Replacements in an antibody Fv against methionine–tRNA ligase

The target was methionine–tRNA ligase from the TACK group, possibly a single domain of it: MSLLDFGDFAKLDIRVGLIVKAERVPGAKKLLHLEIDFGGDVKSCVAGLAEYYSHEELLNKMVAAVMNLKPRKMFGFESQVMLLAAIDRQDPSKVSLLIPDRPVQAGSKVT

The starting Fv, numbered sequentially along each chain, was: VH: QITLKESGPTLVKPTQTLTLTCTFSGFSLSTDRLIKSWIRQPPGKALEWLASIDREDDKYYNPSLKSRLTVTKDTSKNQVVLTMTNMDPVDTATYYCARDVMSAFEYWGQGTLVTVSS VL: DIQMTQSPSSLSTSVGDRVTITCRASQDIFDFLAWYQQKPGKAPKLLIYDVFLLASGVASRFSGSGSGTDFTFTISSLQPEDVATYFCQQDFGEADTFGQGTKLEIK

Predicted starting complex, target first:
């Protein structure tokens, strides 16, 4: 495991956003399509979360996402951002999305 | 400790219907969100996915076998059941149930060999 | 159906050698790929999921790499207990598909 300079970490654009749409992806049993509002700027995300979250429980959830990865297209959806989640060290079936502890505005930067 | 155990007949005649049951221990099927799947392996050959069922009771089937397969859940018995119609000698295989974690099958039953023969 | 083409079909090498097995998907499956080990008479054992991540209790000599359509499984230093058949598997869509396997033997 190599260490990073702070300048490398600073290249990541990580923000908090509000999930305003969540649905199953037709043709994929493990994918959800999300639309996430980052303060008037809505981005799409395709995430392998269907086994851990129902799409209904994700609606209106504030989540942390990486904003500056190259987009990918899956099943006709563009995935523009990547959600951050923790996987339990002992039980990998326990996946937990990272969320703000206290209310902050959509679009707020994570440092 | 999580365990999966396949049960059902080990010998089936051609044209008969096979019914296999997977019984889960160590978690409750009514609350577990992970996908449960049936996979088979003919002797000396590759694994072949058959069917999956998720928390919302959506069902997914191998397209080449879809007309012959039914998967169901019985949460009161903590079981997933596979039914496969019109068995043929080429269907002779070890049948496994598995529980998906992330994008992979981490938990497998021991498997049950089903022989299709007259 | 997404087809998985695995190579080589068999491999014989020595204890301590680096082992490389490849898997190619018929379409972009991004990072939805796993690797399994199977010993005779046993169920498959998950080694690697999401291309790179070691399953619980799996030795660090096992690793995975690749993305998109081309994936590689590596054993950095072959041990006697690694004699087995190895399979890749994709789960990107609704249907899961497996590679046909690589039998690994020690000379």
């Amino acid at each position: 495991m190599s260490l990073l300079d702070f300048g490398d970490f600073a290249k990541l654009d990580i923000r908090v956003g509000l999930i305003v749409k969540a649905e199953r992806v037709p043709g994929a049993k493990k994918l959800l399509h999300l639309e996430i509002d980052f303060g008037g700027d809505v981005k799409s995300c395709v995430a392998g979360l269907a086994e851990y979250y129902s799409h209904e429980e994700l609606l209106n959830k504030m989540v942390a996402a990486v904003m500056n990865l190259k987009p990918r297209k899956m099943f006709g959806f563009e995935s523009q951002v990547m959600l951050l989640a923790a996987i339990d060290r002992q039980d990998p079936s326990k996946v937990s999305l990272l969320i703000p502890d206290r209310p902050v505005q959509a679009g707020s930067k994570v440092t | 400790q999580i365990t999966l155990k396949e049960s059902g007949p080990t010998l089936v005649k051609p044209t008969q219907t096979l019914t296999l049951t997977c019984t889960f221990s160590g978690f409750s099927l009514s609350t577990d969100r992970l996908i449960k799947s049936w996979i088979r392996q003919p002797p000396g050959k590759a694994l072949e996915w058959l069917a999956s069922i998720d928390r919302e009771d959506d069902k997914y089937y191998n397209p080449s076998l879809k007309s012959r397969l039914t998967v169901t859940k019985d949460t009161s018995k903590n079981q997933v059941v596979l039914t496969m119609t019109n068995m043929d000698p080429v269907d002779t295989a070890t049948y496994y149930c598995a529980r998906d974690v992330m994008s992979a099958f981490e938990y497998w039953g021991q498997g049950t060999l089903v022989t299709v023969s007259s | 159906d997404i087809q998985m083409t695995q190579s080589p079909s068999s491999l014989s090498t020595s204890v301590g050698d680096r082992v490389t097995i490849t898997c190619r998907a018929s379409q972009d499956i991004f990072d939805f790929l796993a690797w399994y080990q199977q010993k005779p008479g046993k169920a498959p054992k998950l080694l690697i999921y999401d291309v790179f991540l070691l399953a619980s209790g799996v030795a660090s000599r096992f690793s995975g790499s690749g993305s998109g359509t081309d994936f590689t499984f590596t054993i950095s230093s072959l041990q006697p207990e690694d004699v087995a058949t190895y399979f890749c598997q994709q789960d990107f869509g609704e249907a899961d598909t497996f590679g046909q396997g690589t039998k690994l033997e020690i000379k």

All structures and effects on binding were predicted from computer models, and none was measured.

The first mutant carried light-chain D96L, replacing a CDR-L3 aspartate that formed a salt bridge with target Lys29. It was predicted to weaken binding. The leucine found no steady partner, and light-chain Glu94 lost its backbone hydrogen bonds to target Gly27 and Lys29. Although light-chain Asp91 picked up the lysine, the original bridge apparently helped hold the two loops in register.

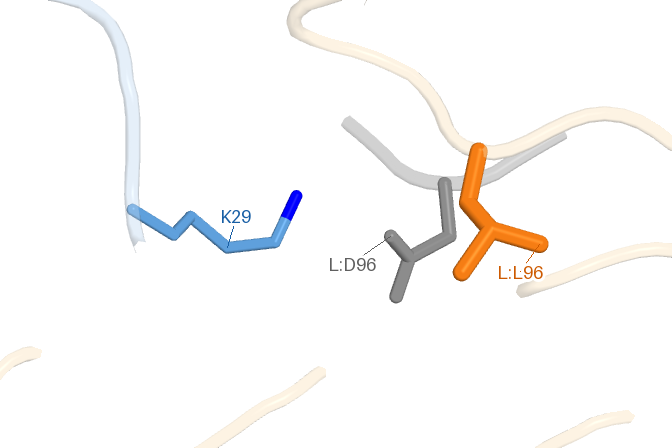
Light-chain D96L beside target Lys29, with the old side chain gray, the new one orange and the target blue. Here and below, any dashes link polar atoms that lie close in one sampled model; the text counts only contacts that most of the models share.

Light-chain F92I changed a CDR-L3 ring that rested against target Met74 and Phe75. The replacement was predicted to be neutral and was not kept. Isoleucine reached only Phe75, which suggested that a smaller hydrophobic group could suffice here.

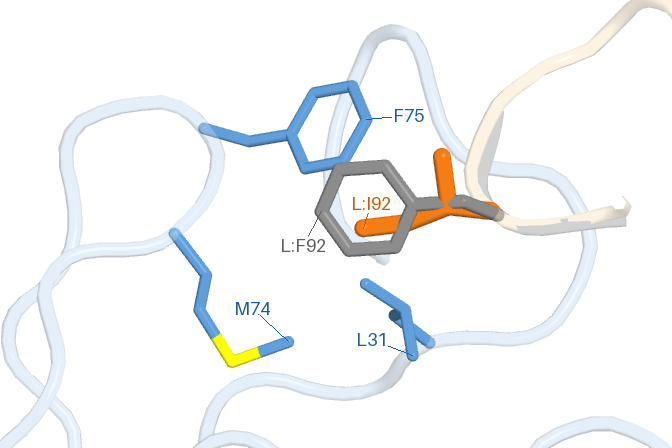
Light-chain F92I with target Leu31, Met74 and Phe75.

In CDR-L1, light-chain F30Y and F32G came together. Phe30 had lain against target Arg72 and Met74, and Phe32 against target Leu31. The calculation disfavored the pair. Tyrosine retained the packing and added a hydrogen bond to the target Lys73 backbone, while glycine made no lasting contact. Uncovering Leu31 was the likelier cost, though neither replacement was tested alone.

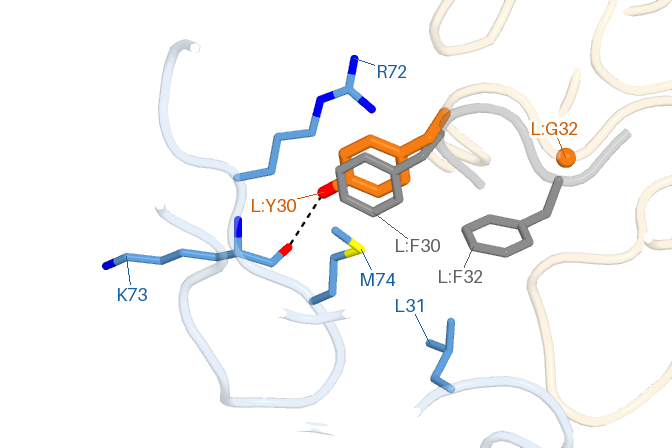
Light-chain F30Y and F32G with target Leu31, Arg72, Lys73 and Met74.

The next mutant combined heavy-chain R55Y, at a CDR-H2 position with no steady target contact, and light-chain E94D, where the glutamate ran along target Gly27, Ala28 and Lys29 and hydrogen-bonded through its backbone. Predicted affinity was higher, and this became the running best. Tyr55 stayed off the target, but Asp94 kept the backbone bonds and added side-chain hydrogen bonds to the main chain of Ala28 and Lys29. The shorter side chain plausibly placed its carboxylate better, although a contribution from Tyr55 could not be excluded.

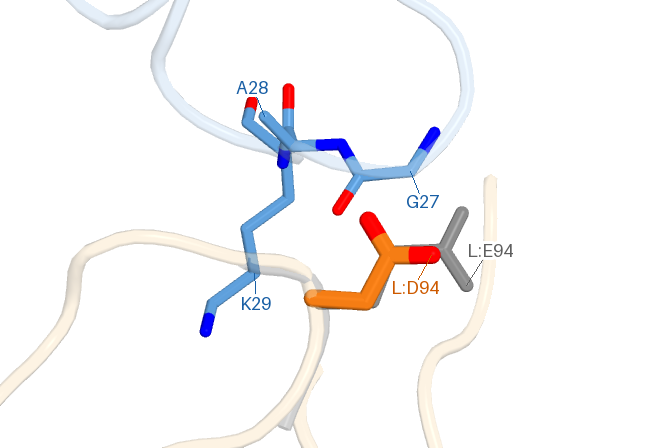
Light-chain E94D with target Gly27, Ala28 and Lys29.

Heavy-chain S103T and A104G, at CDR-H3 positions that only grazed the target around Lys30, were then joined to light-chain D94E, which reversed the recent replacement. The combination was predicted to be neutral, so the running best stood. Glu94 gave up the aspartate's extra hydrogen bonds, while heavy-chain Met102 gained a backbone bond to target Lys30 and packing against target Tyr52 and Val95. Losses and gains may have cancelled.

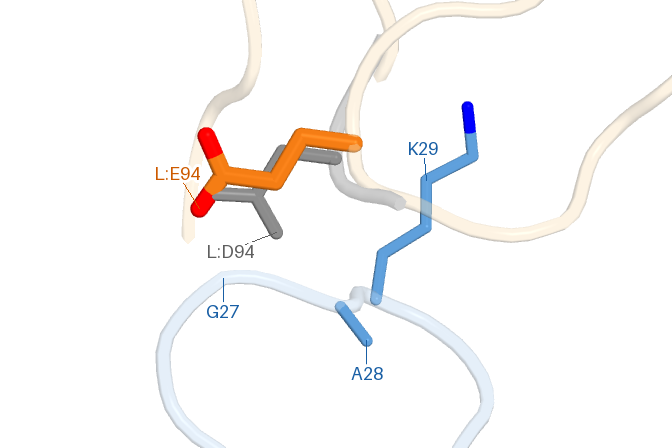
Light-chain D94E with target Gly27, Ala28 and Lys29.

Another mutant carried heavy-chain I35K with light-chain F30Q and F92L. Ile35, in CDR-H1, had sat among target Lys29, Lys30 and Glu51, its backbone bonded to the glutamate, and the two phenylalanines had covered target Arg72, Met74 and Phe75. This set was predicted to be strongly deleterious. Lys35 formed a salt bridge with Glu51 but lost the backbone bond and came close to Lys29, and neighboring CDR-H1 contacts fell away. Gln30 preserved its packing, and Leu92 lay against target Ala28, Leu31 and Phe75. Repulsion between the lysines seemed the likeliest cause, but it was not isolated.

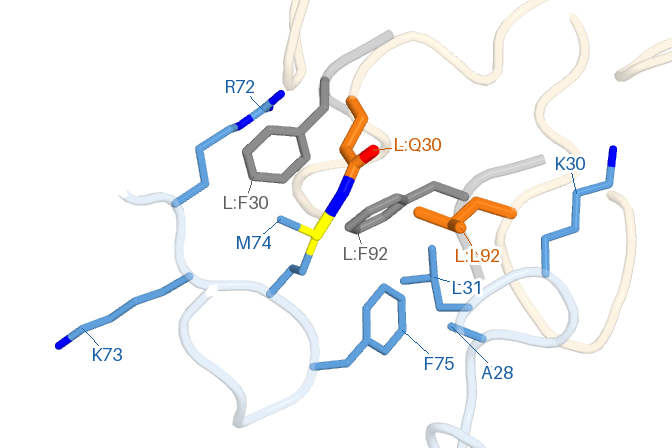
Light-chain F92L and F30Q with target Ala28, Leu31, Arg72, Met74 and Phe75.

Heavy-chain M102R was paired with light-chain A55L. The CDR-H3 methionine had touched target Ile87 and Pro92 and bonded through its backbone to target Tyr52; the CDR-L2 alanine had no stable partner. Predicted affinity hardly moved, and the pair was set aside. Arg102 lay against Tyr52 and Ile87 and added a backbone bond to target Lys30, while light-chain Leu55 and Tyr49 covered Pro92. Heavy-chain Glu106 also approached target Asp91, and that repulsion may have offset the added packing.

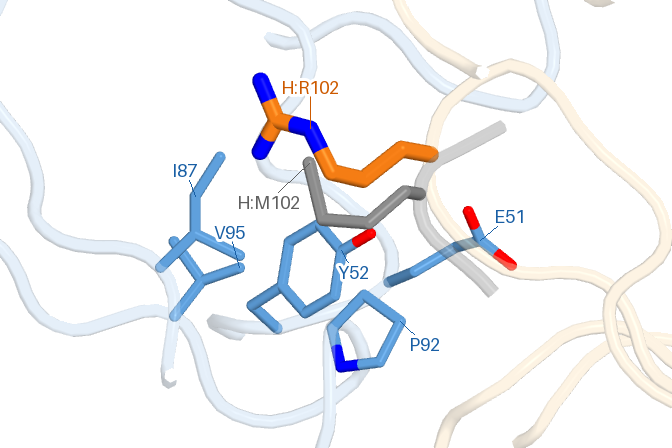
Heavy-chain M102R with target Tyr52, Ile87, Pro92 and Val95.

Light-chain G93R and D94R replaced a glycine that skimmed the target and the aspartate bonded to the target's Gly27–Lys29 loop. The calculation heavily disfavored them. Arg93 leaned on target Phe75 and Arg94 on Gly27 and Ala28, but most of the hydrogen bonding at position 94 vanished. Bulky cations were probably a poor match for backbone amides next to two target lysines.

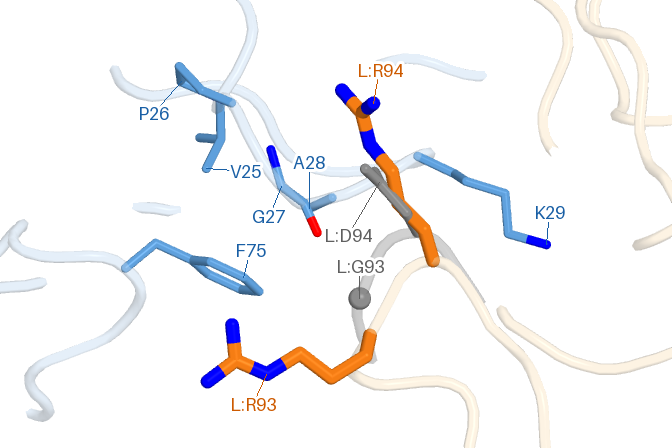
Light-chain G93R and D94R with target Gly27, Ala28, Lys29 and Phe75.

Heavy-chain M102R and light-chain A55L then returned with light-chain D91S, which replaced a CDR-L3 aspartate salt-bridged to target Lys30. This mutant was predicted to strengthen binding, and all three replacements entered the running best. Ser91 hydrogen-bonded to Lys30, and the other two made much the same contacts as before. Since that pair alone had been neutral, the serine made the difference, at least in their company. Lys30 still had heavy-chain Asp100 as a counterion, so a neutral partner may have been cheaper to bury than a second carboxylate.

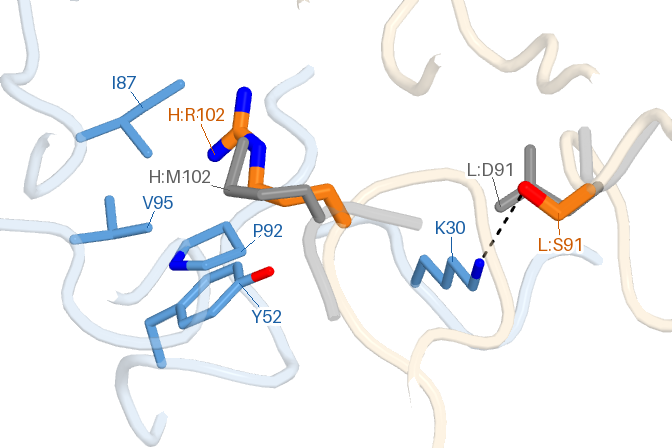
Heavy-chain M102R and light-chain D91S with target Lys30, Tyr52, Ile87, Pro92 and Val95.

Next came heavy-chain S103G with light-chain L55Y, where the serine had brushed target Lys30 and the leucine had covered target Pro92. Predicted affinity was lower. Glycine remained marginal, tyrosine did not hold Pro92, and Lys30 lost its hydrogen bonds to heavy-chain Arg102 and light-chain Ser91, though it gained a bridge to light-chain Asp96. Either the lost packing or this rearrangement could have been responsible.

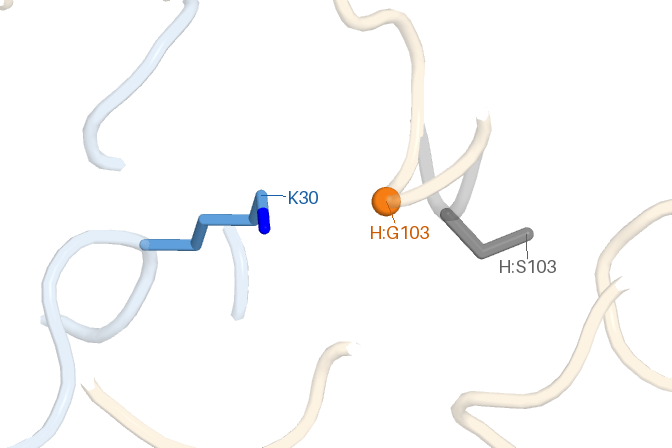
Heavy-chain S103G with target Lys30.

Heavy-chain E56R reversed the charge of a CDR-H2 residue salt-bridged to target Arg24. The calculation was indifferent, and the glutamate stayed. The new arginine lay against Arg24 despite their like charges and reached the target's own Glu56, so one salt bridge apparently stood in for another.

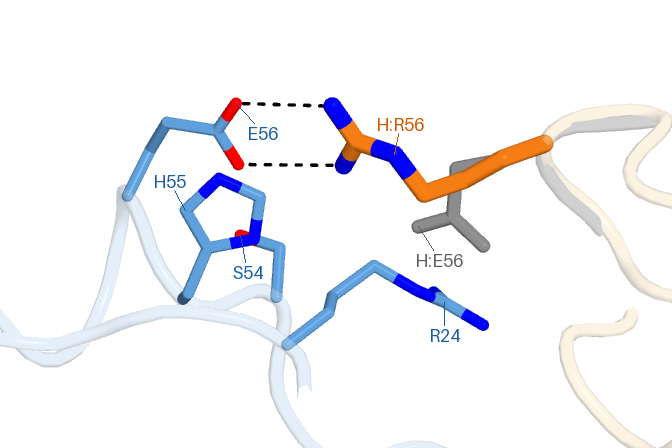
Heavy-chain E56R with target Arg24, Ser54, His55 and Glu56.

Heavy-chain L34N was combined with light-chain F92Y and D94I. The CDR-H1 leucine had contacted target Glu51, Tyr52 and Ser93, the phenylalanine target Met74 and Phe75, and the aspartate the target's Gly27–Lys29 loop. Together they were predicted to weaken binding. Tyr92 held its packing and added a bond to the Phe75 backbone, but Asn34 scarcely reached its neighbors, and Ile94 abandoned the loop for Phe75. These two losses probably outweighed the new bond, in unknown proportions.

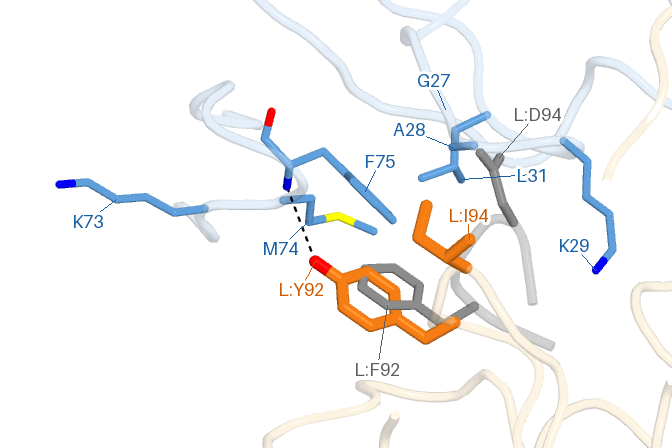
Light-chain F92Y and D94I with target Gly27, Ala28, Lys29, Met74 and Phe75.

Heavy-chain D100E lengthened the CDR-H3 acid that paired with target Lys30 beside target Glu51. The replacement was predicted to be deleterious. Glutamate kept both the salt bridge and the like-charged neighbor, while heavy-chain Ser52 lost touch with target Lys29. The contacts offered no clear explanation, though the extra methylene may have crowded the site.

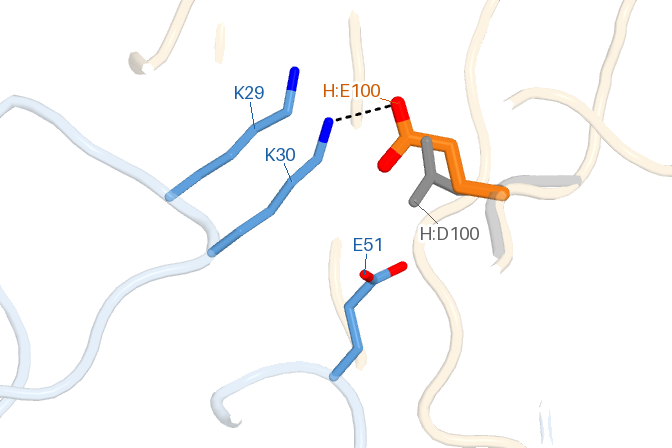
Heavy-chain D100E with target Lys29, Lys30 and Glu51.

Heavy-chain E56Y, at the acid facing target Arg24, came with light-chain D28I, at a CDR-L1 position lacking any steady target contact. Predicted affinity was essentially unchanged, and neither was kept. Tyrosine settled against Arg24 and isoleucine stayed clear of the target, again suggesting that this particular salt bridge was dispensable.

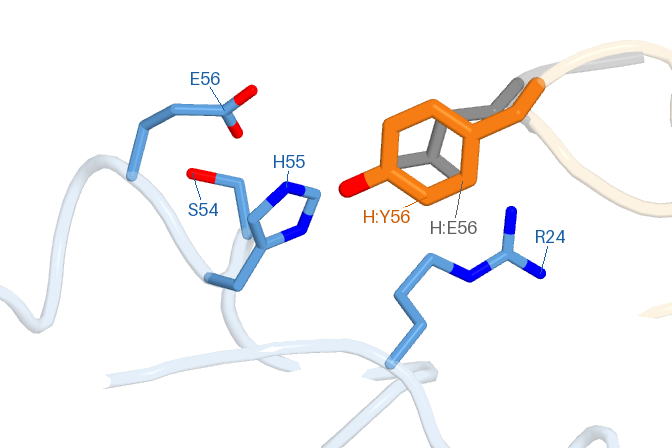
Heavy-chain E56Y with target Arg24, Ser54, His55 and Glu56.

Heavy-chain A104G was then tried alone, removing a methyl group from a residue that only grazed target Lys30. It was favored by the calculation and carried forward. Glycine was just as peripheral, and contacts elsewhere shifted little, so they did not explain the gain. Extra backbone freedom may have let CDR-H3 settle more comfortably.

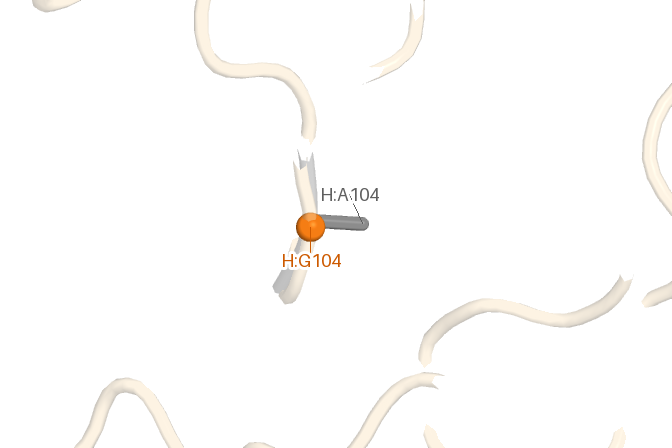
Heavy-chain A104G, with no target residue near enough to be drawn.

That mutant was the best overall, with a predicted affinity far above that of the start. It carried heavy-chain R55Y, M102R and A104G and light-chain A55L, D91S and E94D: VH: QITLKESGPTLVKPTQTLTLTCTFSGFSLSTDRLIKSWIRQPPGKALEWLASIDYEDDKYYNPSLKSRLTVTKDTSKNQVVLTMTNMDPVDTATYYCARDVRSGFEYWGQGTLVTVSS VL: DIQMTQSPSSLSTSVGDRVTITCRASQDIFDFLAWYQQKPGKAPKLLIYDVFLLLSGVASRFSGSGSGTDFTFTISSLQPEDVATYFCQQSFGDADTFGQGTKLEIK

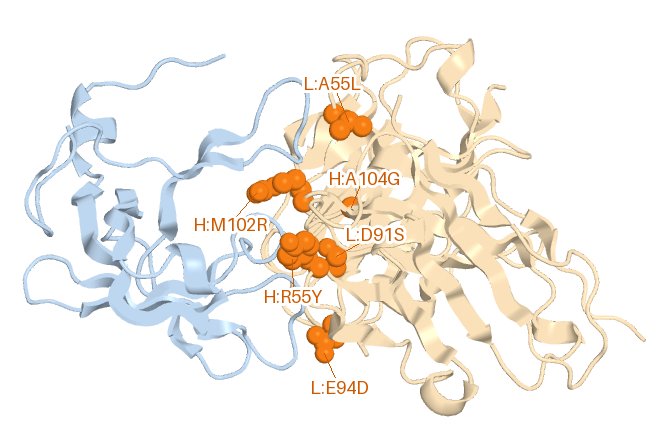
The final complex, with the target pale blue, the Fv pale orange and side chains that differ from the start as orange spheres.

Above all, the predictions favored a close polar fit to the target's Gly27–Lys30 loop. That meant light-chain Asp94 against its backbone, light-chain Asp96 on Lys29, and heavy-chain Asp100 with neutral light-chain Ser91 on Lys30, with glycine nearby at heavy-chain 104. Hydrophobic side chains surrounded this center in the best model: heavy-chain Leu34 and Ile35 around target Glu51, light-chain Phe30, Phe32 and Phe92 over target Leu31, Met74 and Phe75, and heavy-chain Val101 and light-chain Leu55 on target Pro92. Heavy-chain Asp54 and Asp58 held target Arg24 but were never varied, whereas heavy-chain 56 tolerated quite different residues and light-chain 92 accepted isoleucine.

The calculation disfavored leucine at light-chain 96 and a longer acid at heavy-chain 100. On the less certain evidence of combined replacements, it also argued against stripping the hydrophobic groups from heavy-chain 34 or light-chain 32, against isoleucine at light-chain 94, and most strongly against placing positive charge beside target Lys29 and Lys30.